# Substitutions in a nanobody against ribosomal protein uL14

The starting design was a nanobody (VHH) modelled against a patch of strands and adjoining loops on uL14, a protein of the large ribosomal subunit of *Thermus thermophilus*.

Target sequence: MIQPQTYLEVADNTGARKIMCIRVLKGSNAKYATVGDVIVASVKEAIPRGAVKEGDVVKAVVVRTKKEVKRPDGSAIRFDDNAAVIINNQLEPRGTRVFGPVARELREKGFMKIVSLAPEVL

Starting design: EVQLVESGGGVVQPGGSLRLSCAASGFTVSDYDMYWYRQAAGIERELIATIFDDGDTFYVDSVKGRFTISRDNSENTMYLQMNSLRAEDTGLYYCARLSDDEPIPAYWGQGTLVTVSS

Structure prediction before any mutation:
């Protein structure tokens, strides 16, 4: 369950390692984000000379969740971590690599660049 | 052109209250997400509170329920009301605005010192 105060791993090469959700950018009644949702987050851990540093505020798209994601065919998926990819204001990845699998819901929500960079789409 | 000036810091006893101000010039406060950070000695700055351009707010758990962020658009000023202050709240408090180009803090005030001690 992704909500304010939730920590996420960063699944890209921007230099950020961990972020903390501060706002869910989803519909009028959204309390929680899931795969393919955009959040505003604070960078909590980063490499020393990366382009993104601790204290930065970033937009990110959730690519993996520990919470089960139900699909229309009755199947469900979940991941071993909560992870996100940092994006710019045009909703494109700021990094050039995506680490680990991403949920296929990102394709349906229009994050085609992230899907193309991911080693696996589940 | 963009300037932020914090004020309102001081020495206060545990359990006391302070109200910090962040006077802005060169932009309209209500058009931007605005941030409060604090920095204790030997520690990197930490985000503690945000007021978004639509008025929604966020607080980290350590201050939630004790601190209130607000703004007064007629004064072009953001505030942080700090109640039930604790020794661990001691530090230098900064207000910040993101850059126009990237969602990173780019405009900072000079900071205002808050000391909670008996």
């Amino acid at each position: 369950m992704i909500q304010p105060q939730t920590y996420l791993e960063v699944a890209d090469n921007t230099g950020a390692r961990k972020i903390m959700c501060i706002r869910v950018l989803k519909g009028s009644n959204a309390k929680y984000a899931t795969v393919g949702d955009v959040i505003v987050a604070s960078v909590k851990e980063a490499i020393p000379r990366g382009a993104v540093k601790e204290g930065d505020v970033v937009k990110a798209v959730v690519v993996r969740t520990k919470k089960e994601v139900k699909r229309p065919d009755g199947s469900a998926i979940r991941f071993d971590d909560n992870a996100a990819v940092i994006i710019n204001n045009q909703l494109e990845p700021r990094g050039t690599r995506v680490f680990g699998p991403v949920a296929r819901e990102l394709r349906e929500k229009g994050f085609m660049k992230i899907v193309s960079l991911a080693p696996e789409v589940l | 052109e963009v300037q932020l000036v914090e004020s309102g810091g001081g020495v206060v006893q545990p359990g006391g209250s302070l109200r910090l101000s962040c006077a802005a010039s060169g932009f309209t406060v209500s058009d931007y997400d605005m941030y409060w950070y604090r920095q204790a000695a030997g520690i990197e700055r930490e985000l503690i509170a945000t007021i978004f351009d639509d008025g929604d707010t966020f607080y980290v758990d350590s201050v939630k329920g004790r601190f209130t962020i607000s703004r007064d658009n007629s004064e072009n000023t953001m505030y942080l009301q700090m109640n039930s202050l604790r020794a661990e709240d001691t530090g230098l408090y900064y207000c910040a605005r993101l850059s126009d180009d990237e969602p990173i803090p780019a405009y900072w005030g000079q900071g205002t010192l808050v000391t909670v001690s008996s």

Residues are numbered sequentially along each chain, not by an antibody scheme, and belong to the binder unless assigned to the target. All structures and outcomes here are computed predictions, untested by experiment.

In CDR2, Phe52 lay against target Ile22 and Arg23, Asp54 formed a salt bridge with that arginine, and Phe58 covered target Pro4, Gln5, Met20 and Ile22. Tyr35 of CDR1 and Leu98 of CDR3 met target Val57, while framework Tyr37 hydrogen-bonded to the backbone of target Gly55. Further along CDR3, Glu102 paired with target Arg94, and residues 103 to 105 rested on target Val58 and Asp56.

## T50D+D56Y

This mutant was expected to be a weaker binder than the starting design, which remained the parent. In CDR2, Thr50 had only grazed target Ile22, and Asp56 target Arg23. The mutant could not be placed reliably, though a carboxylate beside a hydrophobic isoleucine was a plausible liability.

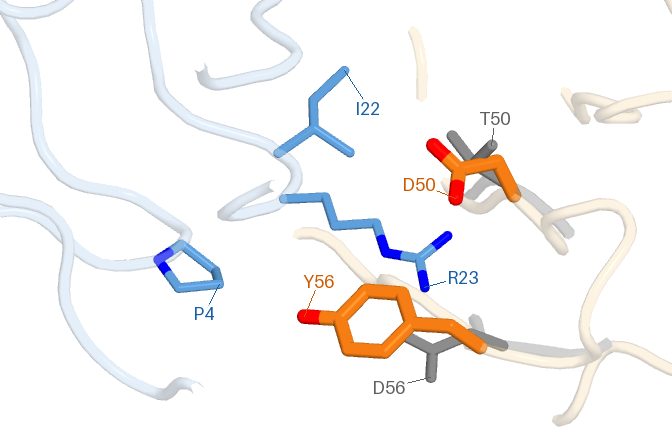
T50D+D56Y, with old side chains in gray, new ones in orange, and target Pro4, Ile22 and Arg23 in blue. These views use one predicted model apiece and draw its polar contacts as dashes; only those that persist from model to model count as bonds in the text.

## P103W+I104G

A much stronger binder was expected from this CDR3 pair, and it became the parent. Pro103 had rested on target Val58 and Ile104 on target Asp56. Now Trp103 lay against target Arg94, Gly104 made no lasting contact, and Glu102 reached target Asn88. Indole rings pack well against arginine, and a more flexible loop may also have helped, but the two contributions could not be separated.

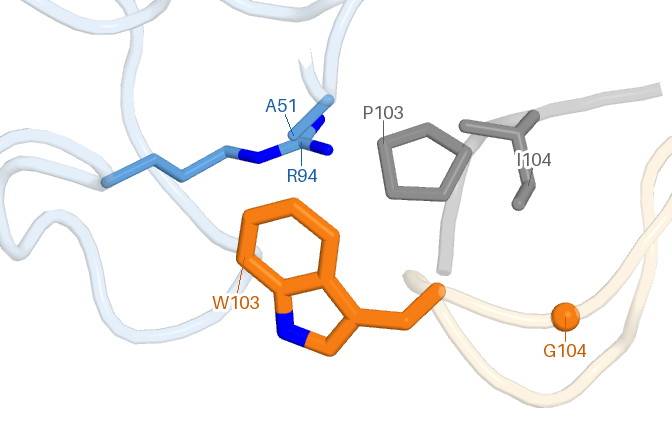
P103W+I104G near target Ala51 and Arg94, with the old binder overlaid on the new pose.

## W103V+G104T

These substitutions were expected to give a weaker binder and were dropped. Val103 kept tryptophan's contact with target Arg94 and added target Val58, Lys59 and Asn88, while Thr104 reached target Asp56. However, Asp61, Leu98 and Glu102 lost packing against target Gln5, Val57 and Asn88, respectively, which may have outweighed the local gains.

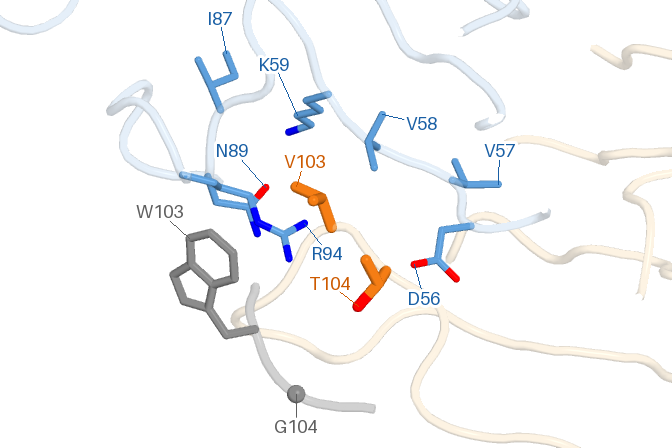
W103V+G104T near target Asp56, Val58, Lys59 and Arg94, with the old binder overlaid on the new pose.

## F58I+E102S

The expectation here was a much weaker binder, so the parent stayed. Phe58 had spanned the target patch around Met20 and Ile22, and Glu102 had hydrogen-bonded to the backbone of target Asn89. No dependable pose emerged. The smaller replacements may have fallen short at either site.

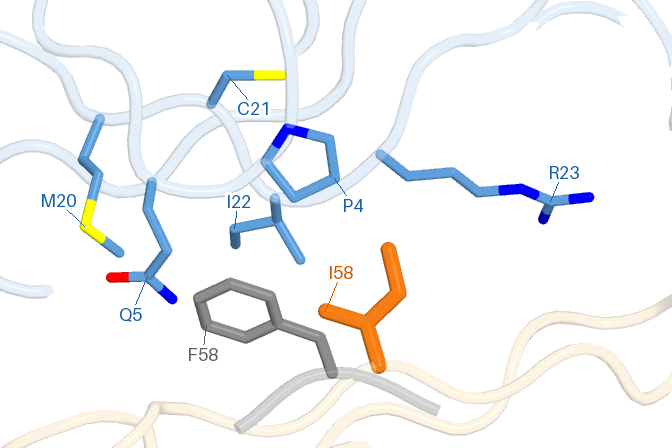
F58I beside target Pro4, Gln5, Met20 and Ile22.

## D33N+G104T

This mutant was expected to bind more weakly and was set aside. Neither position 33 in CDR1 nor position 104 touched the target steadily, before or after. Glu102 shifted from target Asn88 toward target Val57 and Lys59, and Tyr37 lost packing against target Gly55. These mixed changes offered no clear explanation.

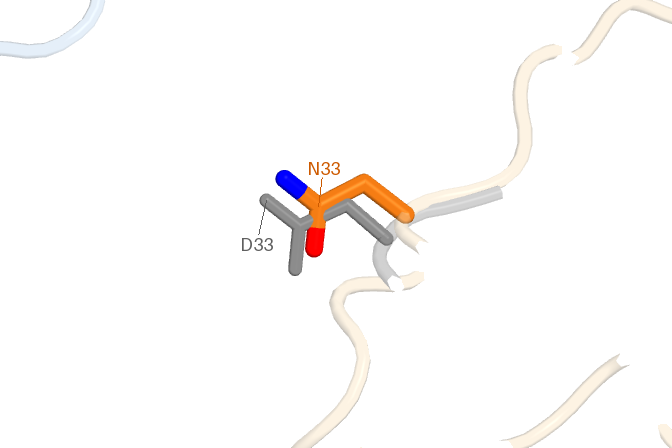
D33N, with no target residue near enough to draw.

## F52Y+D56M

With these CDR2 substitutions, a much weaker binder was expected, and neither was kept. In the parent, Phe52 lay against target Ile22 and Arg23, and Asp56 now formed a salt bridge with that arginine. The mutant's placement was uncertain. Burying a new hydroxyl, removing a complementary charge, or both could have been responsible.

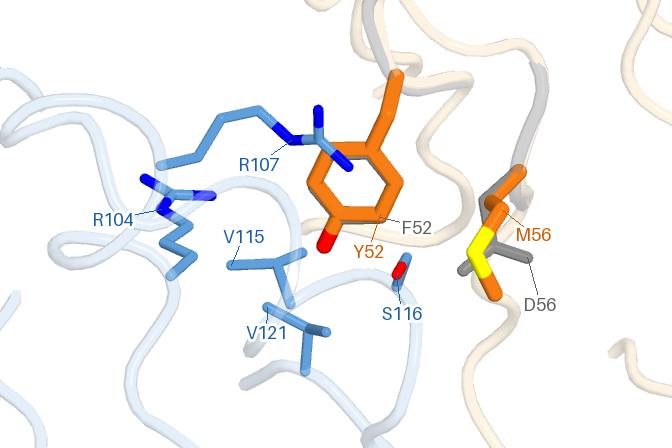
F52Y+D56M near target Arg104, Arg107 and Val115, with the old binder overlaid on the new pose.

## D54Y

This single substitution was expected to make a much weaker binder and was rejected. It replaced a small CDR2 carboxylate, paired with target Arg23, with a large neutral ring, and no reliable pose remained. Lost charge, added bulk or their combination may have disrupted the site.

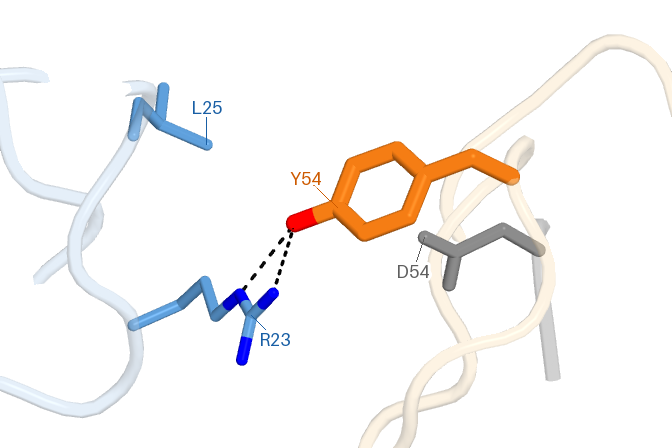
D54Y beside target Arg23 and Leu25.

## F52E+L98W

Much weaker binding was expected of this mutant, leaving the parent in place. Phe52 had covered target Ile22 and Arg23, and Leu98 had met target Val57. Without a trustworthy pose, the cause could only be inferred: glutamate would cover isoleucine poorly, despite the nearby arginine, and tryptophan might crowd the valine.

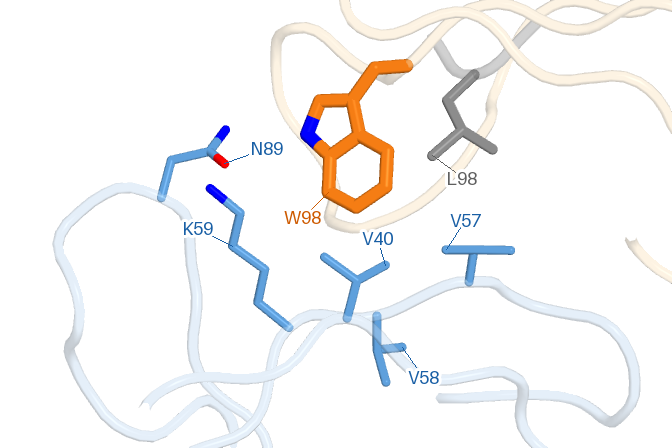
L98W near target Val40, Val57, Val58, Lys59 and Asn89.

## E102D+W103V

This pair was expected to give a slightly stronger binder and became the parent. Glu102 had contacted target Asn88 and Asn89; the shorter Asp102 hydrogen-bonded to the latter and formed a salt bridge with target Lys59. Val103 took over tryptophan's packing against target Arg94. The new charge pair may have helped, and the large ring appeared dispensable in this setting.

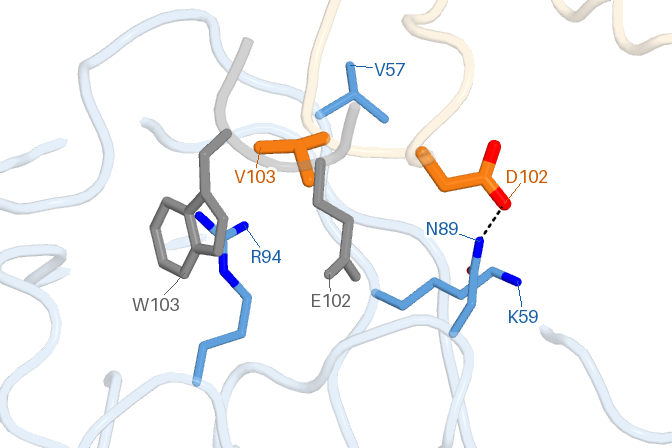
E102D+W103V near target Val57, Lys59, Asn89 and Arg94, with the old binder overlaid on the new pose.

## Y59S+D101L

Expected binding was about the same, and the parent was retained. Position 59 in CDR2 only brushed target Gln5, and position 101 in CDR3 only brushed target Asn89, whichever side chains they carried. Elsewhere, Asp102 gained a salt bridge with target Arg94 while Asp61 lost its hydrogen bond to target Gln5, perhaps an even trade.

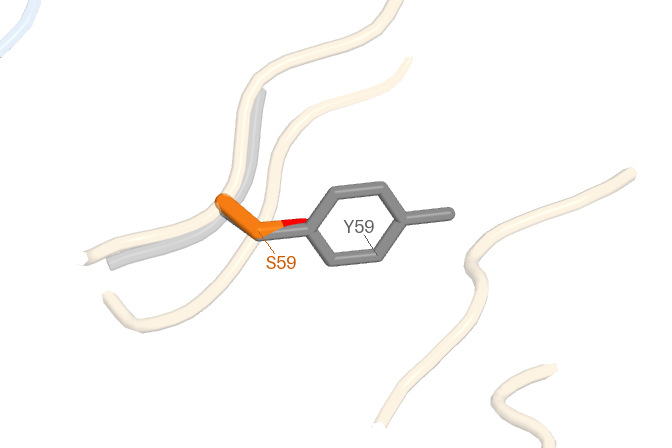
Y59S, with no target residue close enough to show.

## V103P

Restoring proline was expected to produce a weaker binder, so valine stayed. Val103 had leaned on target Arg94, whereas Pro103 made no stable contact. Arg45 gained a salt bridge with target Asp56, but the binder's own Asp56 lost its bridge to target Arg23. Proline's constrained backbone may have held CDR3 in a less suitable shape.

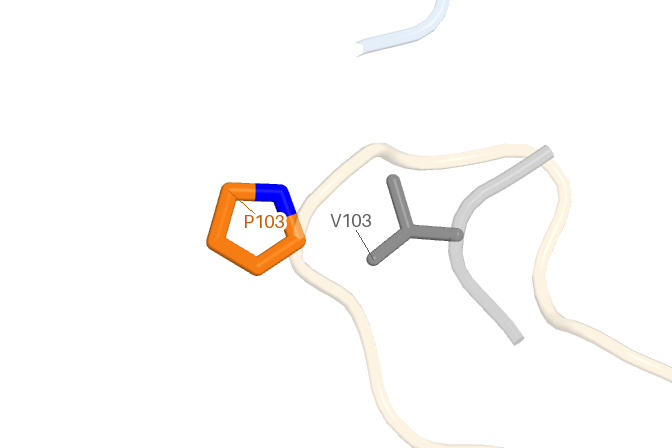
V103P, with the old binder overlaid on the new pose and no target residue within drawing range.

## Y35W+D102N

A weaker binder was expected, and the mutant was not carried forward. Trp35 kept tyrosine's contact with target Val57 and added target Ile22. Asn102, however, lost aspartate's salt bridge with target Lys59 and scarcely reached target Asn89. Those losses may have outweighed the extra packing, although the larger ring could itself have been unfavorable.

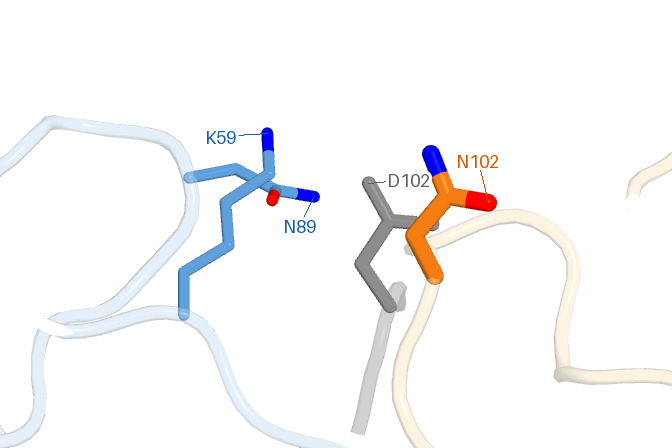
D102N beside target Lys59 and Asn89.

## V29I

This mutant, expected to be a slightly stronger binder, became the parent. Neither valine nor isoleucine at this CDR1 position contacted the target consistently. The backbone of Asp101 gained a hydrogen bond to target Asn89, while Asp102 lost its packing there. Any benefit was presumably indirect, as the contacts did not explain it.

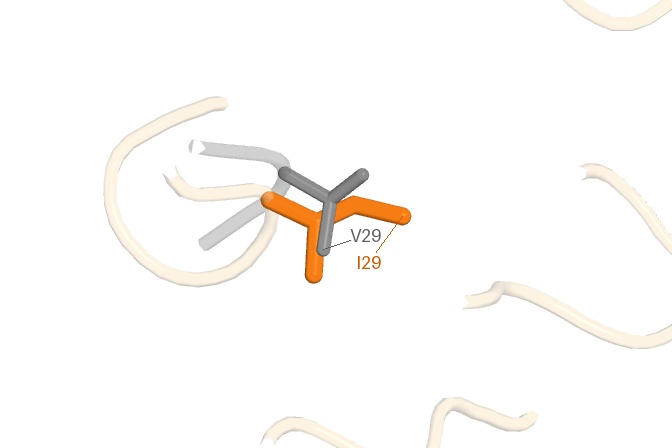
V29I, with no target residue near enough to appear.

## Y35I+D54Q

The mutant was expected to bind about as well as the parent, which was kept. Ile35 and Gln54 only skimmed target Val57 and Arg23, giving up the earlier packing and salt bridge. Neighboring Asp53, however, now paired with target Arg23. That compensation might explain why glutamine was tolerated at position 54 when tyrosine was not.

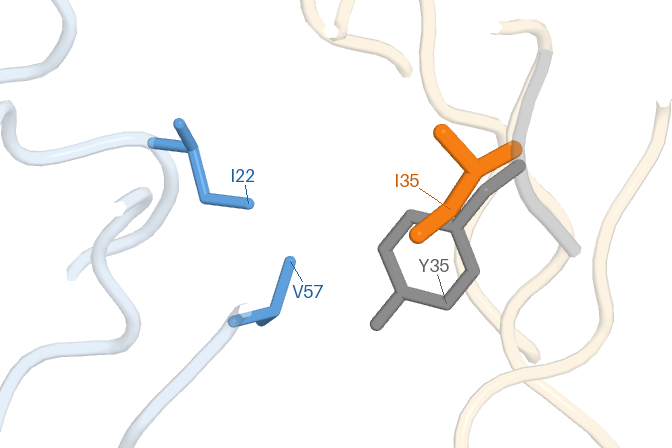
Y35I near target Ile22 and Val57.

## F52M

Methionine at position 52 was expected to make a much weaker binder and was discarded. Phenylalanine had lain against target Ile22 and Arg23, and without it no convincing pose was found. Since methionine is also hydrophobic, this isolated substitution suggested that the flat, rigid ring mattered.

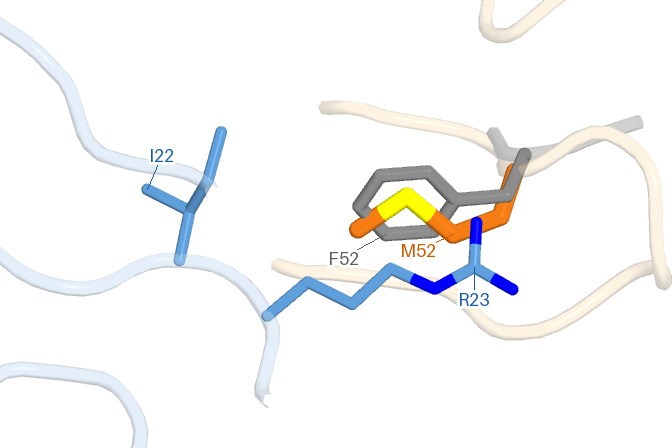
F52M beside target Ile22 and Arg23.

## F52Q+D102Y

This combination was expected to bind much more weakly, and the parent stood. Asp102 by now made only glancing contact with target Val57, Lys59 and Asn89, while Phe52 still covered target Ile22 and Arg23. The mutant could not be positioned with confidence. Replacing the ring with a polar amide was the likelier cause, though Tyr102 may have contributed.

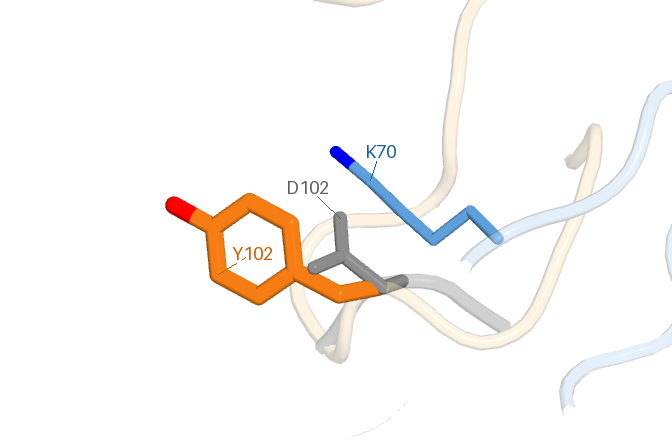
D102Y near target Lys70, with the old binder overlaid on the new pose.

## F52Y+D102H

The expected result was a much weaker binder, which was not adopted. Histidine replaced the loosely engaged Asp102, tyrosine added a hydroxyl to the ring facing target Ile22 and Arg23, and the pose was unresolved. Both mutants containing F52Y fared alike, suggesting that the hydroxyl suited this site poorly, although it was never tested alone.

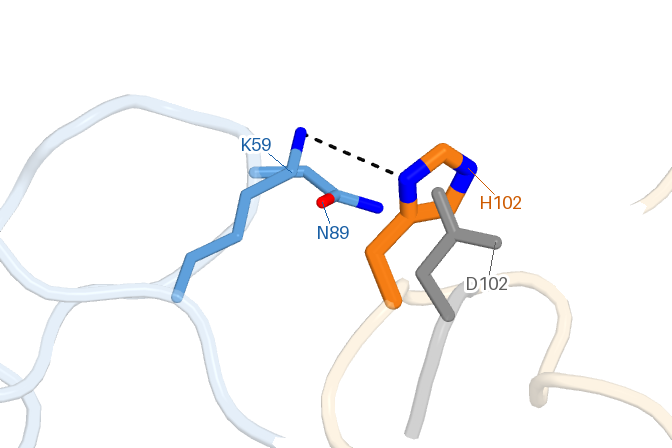
D102H beside target Lys59 and Asn89.

## L98S+G104T

A slightly stronger binder was expected from these CDR3 substitutions, and the mutant became the parent. Ser98 gave up leucine's packing against target Val57. Thr104 hydrogen-bonded to that valine's backbone, as the backbone of Gly104 had in the parent, while Val103 gained contacts with target Val40, Val57 and Val58. G104T had earlier accompanied weaker predicted binding, so context probably mattered; perhaps the smaller Ser98 let the loop settle onto these valines.

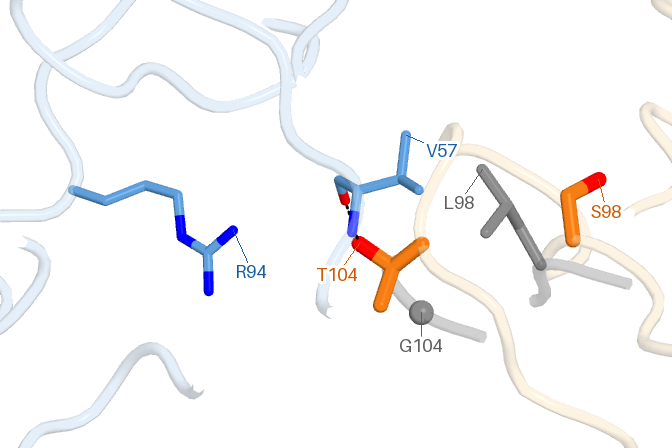
L98S+G104T near target Val57 and Arg94.

## D56R

This charge reversal was expected to give a slightly weaker binder and was not kept. Asp56 in CDR2 had formed a salt bridge with target Arg23, whereas Arg56 placed a positive charge beside it. Repulsion probably replaced attraction, at a modest cost.

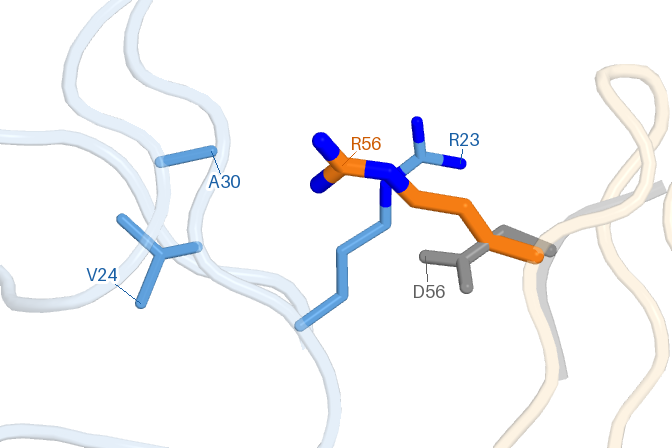
D56R near target Arg23, Val24 and Ala30.

## The final design

The best design overall carried V29I+L98S+E102D+P103V+I104T relative to the start. It was expected to be a much stronger binder than the starting design, and its interface was modelled with confidence.

Final design: EVQLVESGGGVVQPGGSLRLSCAASGFTISDYDMYWYRQAAGIERELIATIFDDGDTFYVDSVKGRFTISRDNSENTMYLQMNSLRAEDTGLYYCARSSDDDVTPAYWGQGTLVTVSS

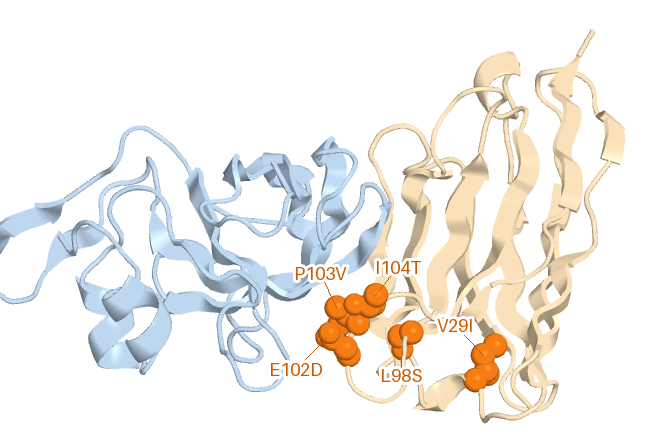
The whole final complex, with the target in pale blue, the binder in pale orange and side chains that differ from the start as orange spheres.

## What this target wants from a binder

The predictions favored an aromatic CDR2 surface over target Ile22 and its neighbors. Phe52 was the clearest preference, since every mutant replacing it was expected to bind much more weakly. Phe58 also appeared worth keeping, though it was changed only in a pair. Target Arg23 favored nearby carboxylates, supplied by Asp54 and Asp56, with Asp53 a possible stand-in. Tyr35, Tyr37, Leu47, Tyr59 and Asp61 provided the surrounding packing and hydrogen bonds.

In CDR3, the largest predicted gain came from replacing Pro103 and Ile104 together. The favored arrangement set a hydrophobic Val103 against target Val40, Val57, Val58 and Lys59, with Thr104 hydrogen-bonded to the backbone of target Val57 and Pro105 resting on the same residue. Asp102 and the backbone of Asp101 met target Asn89.

The predictions argued against proline at position 103, a bulky ring at 54, a positive charge at 56 and, most consistently, any of the tested replacements for phenylalanine at 52.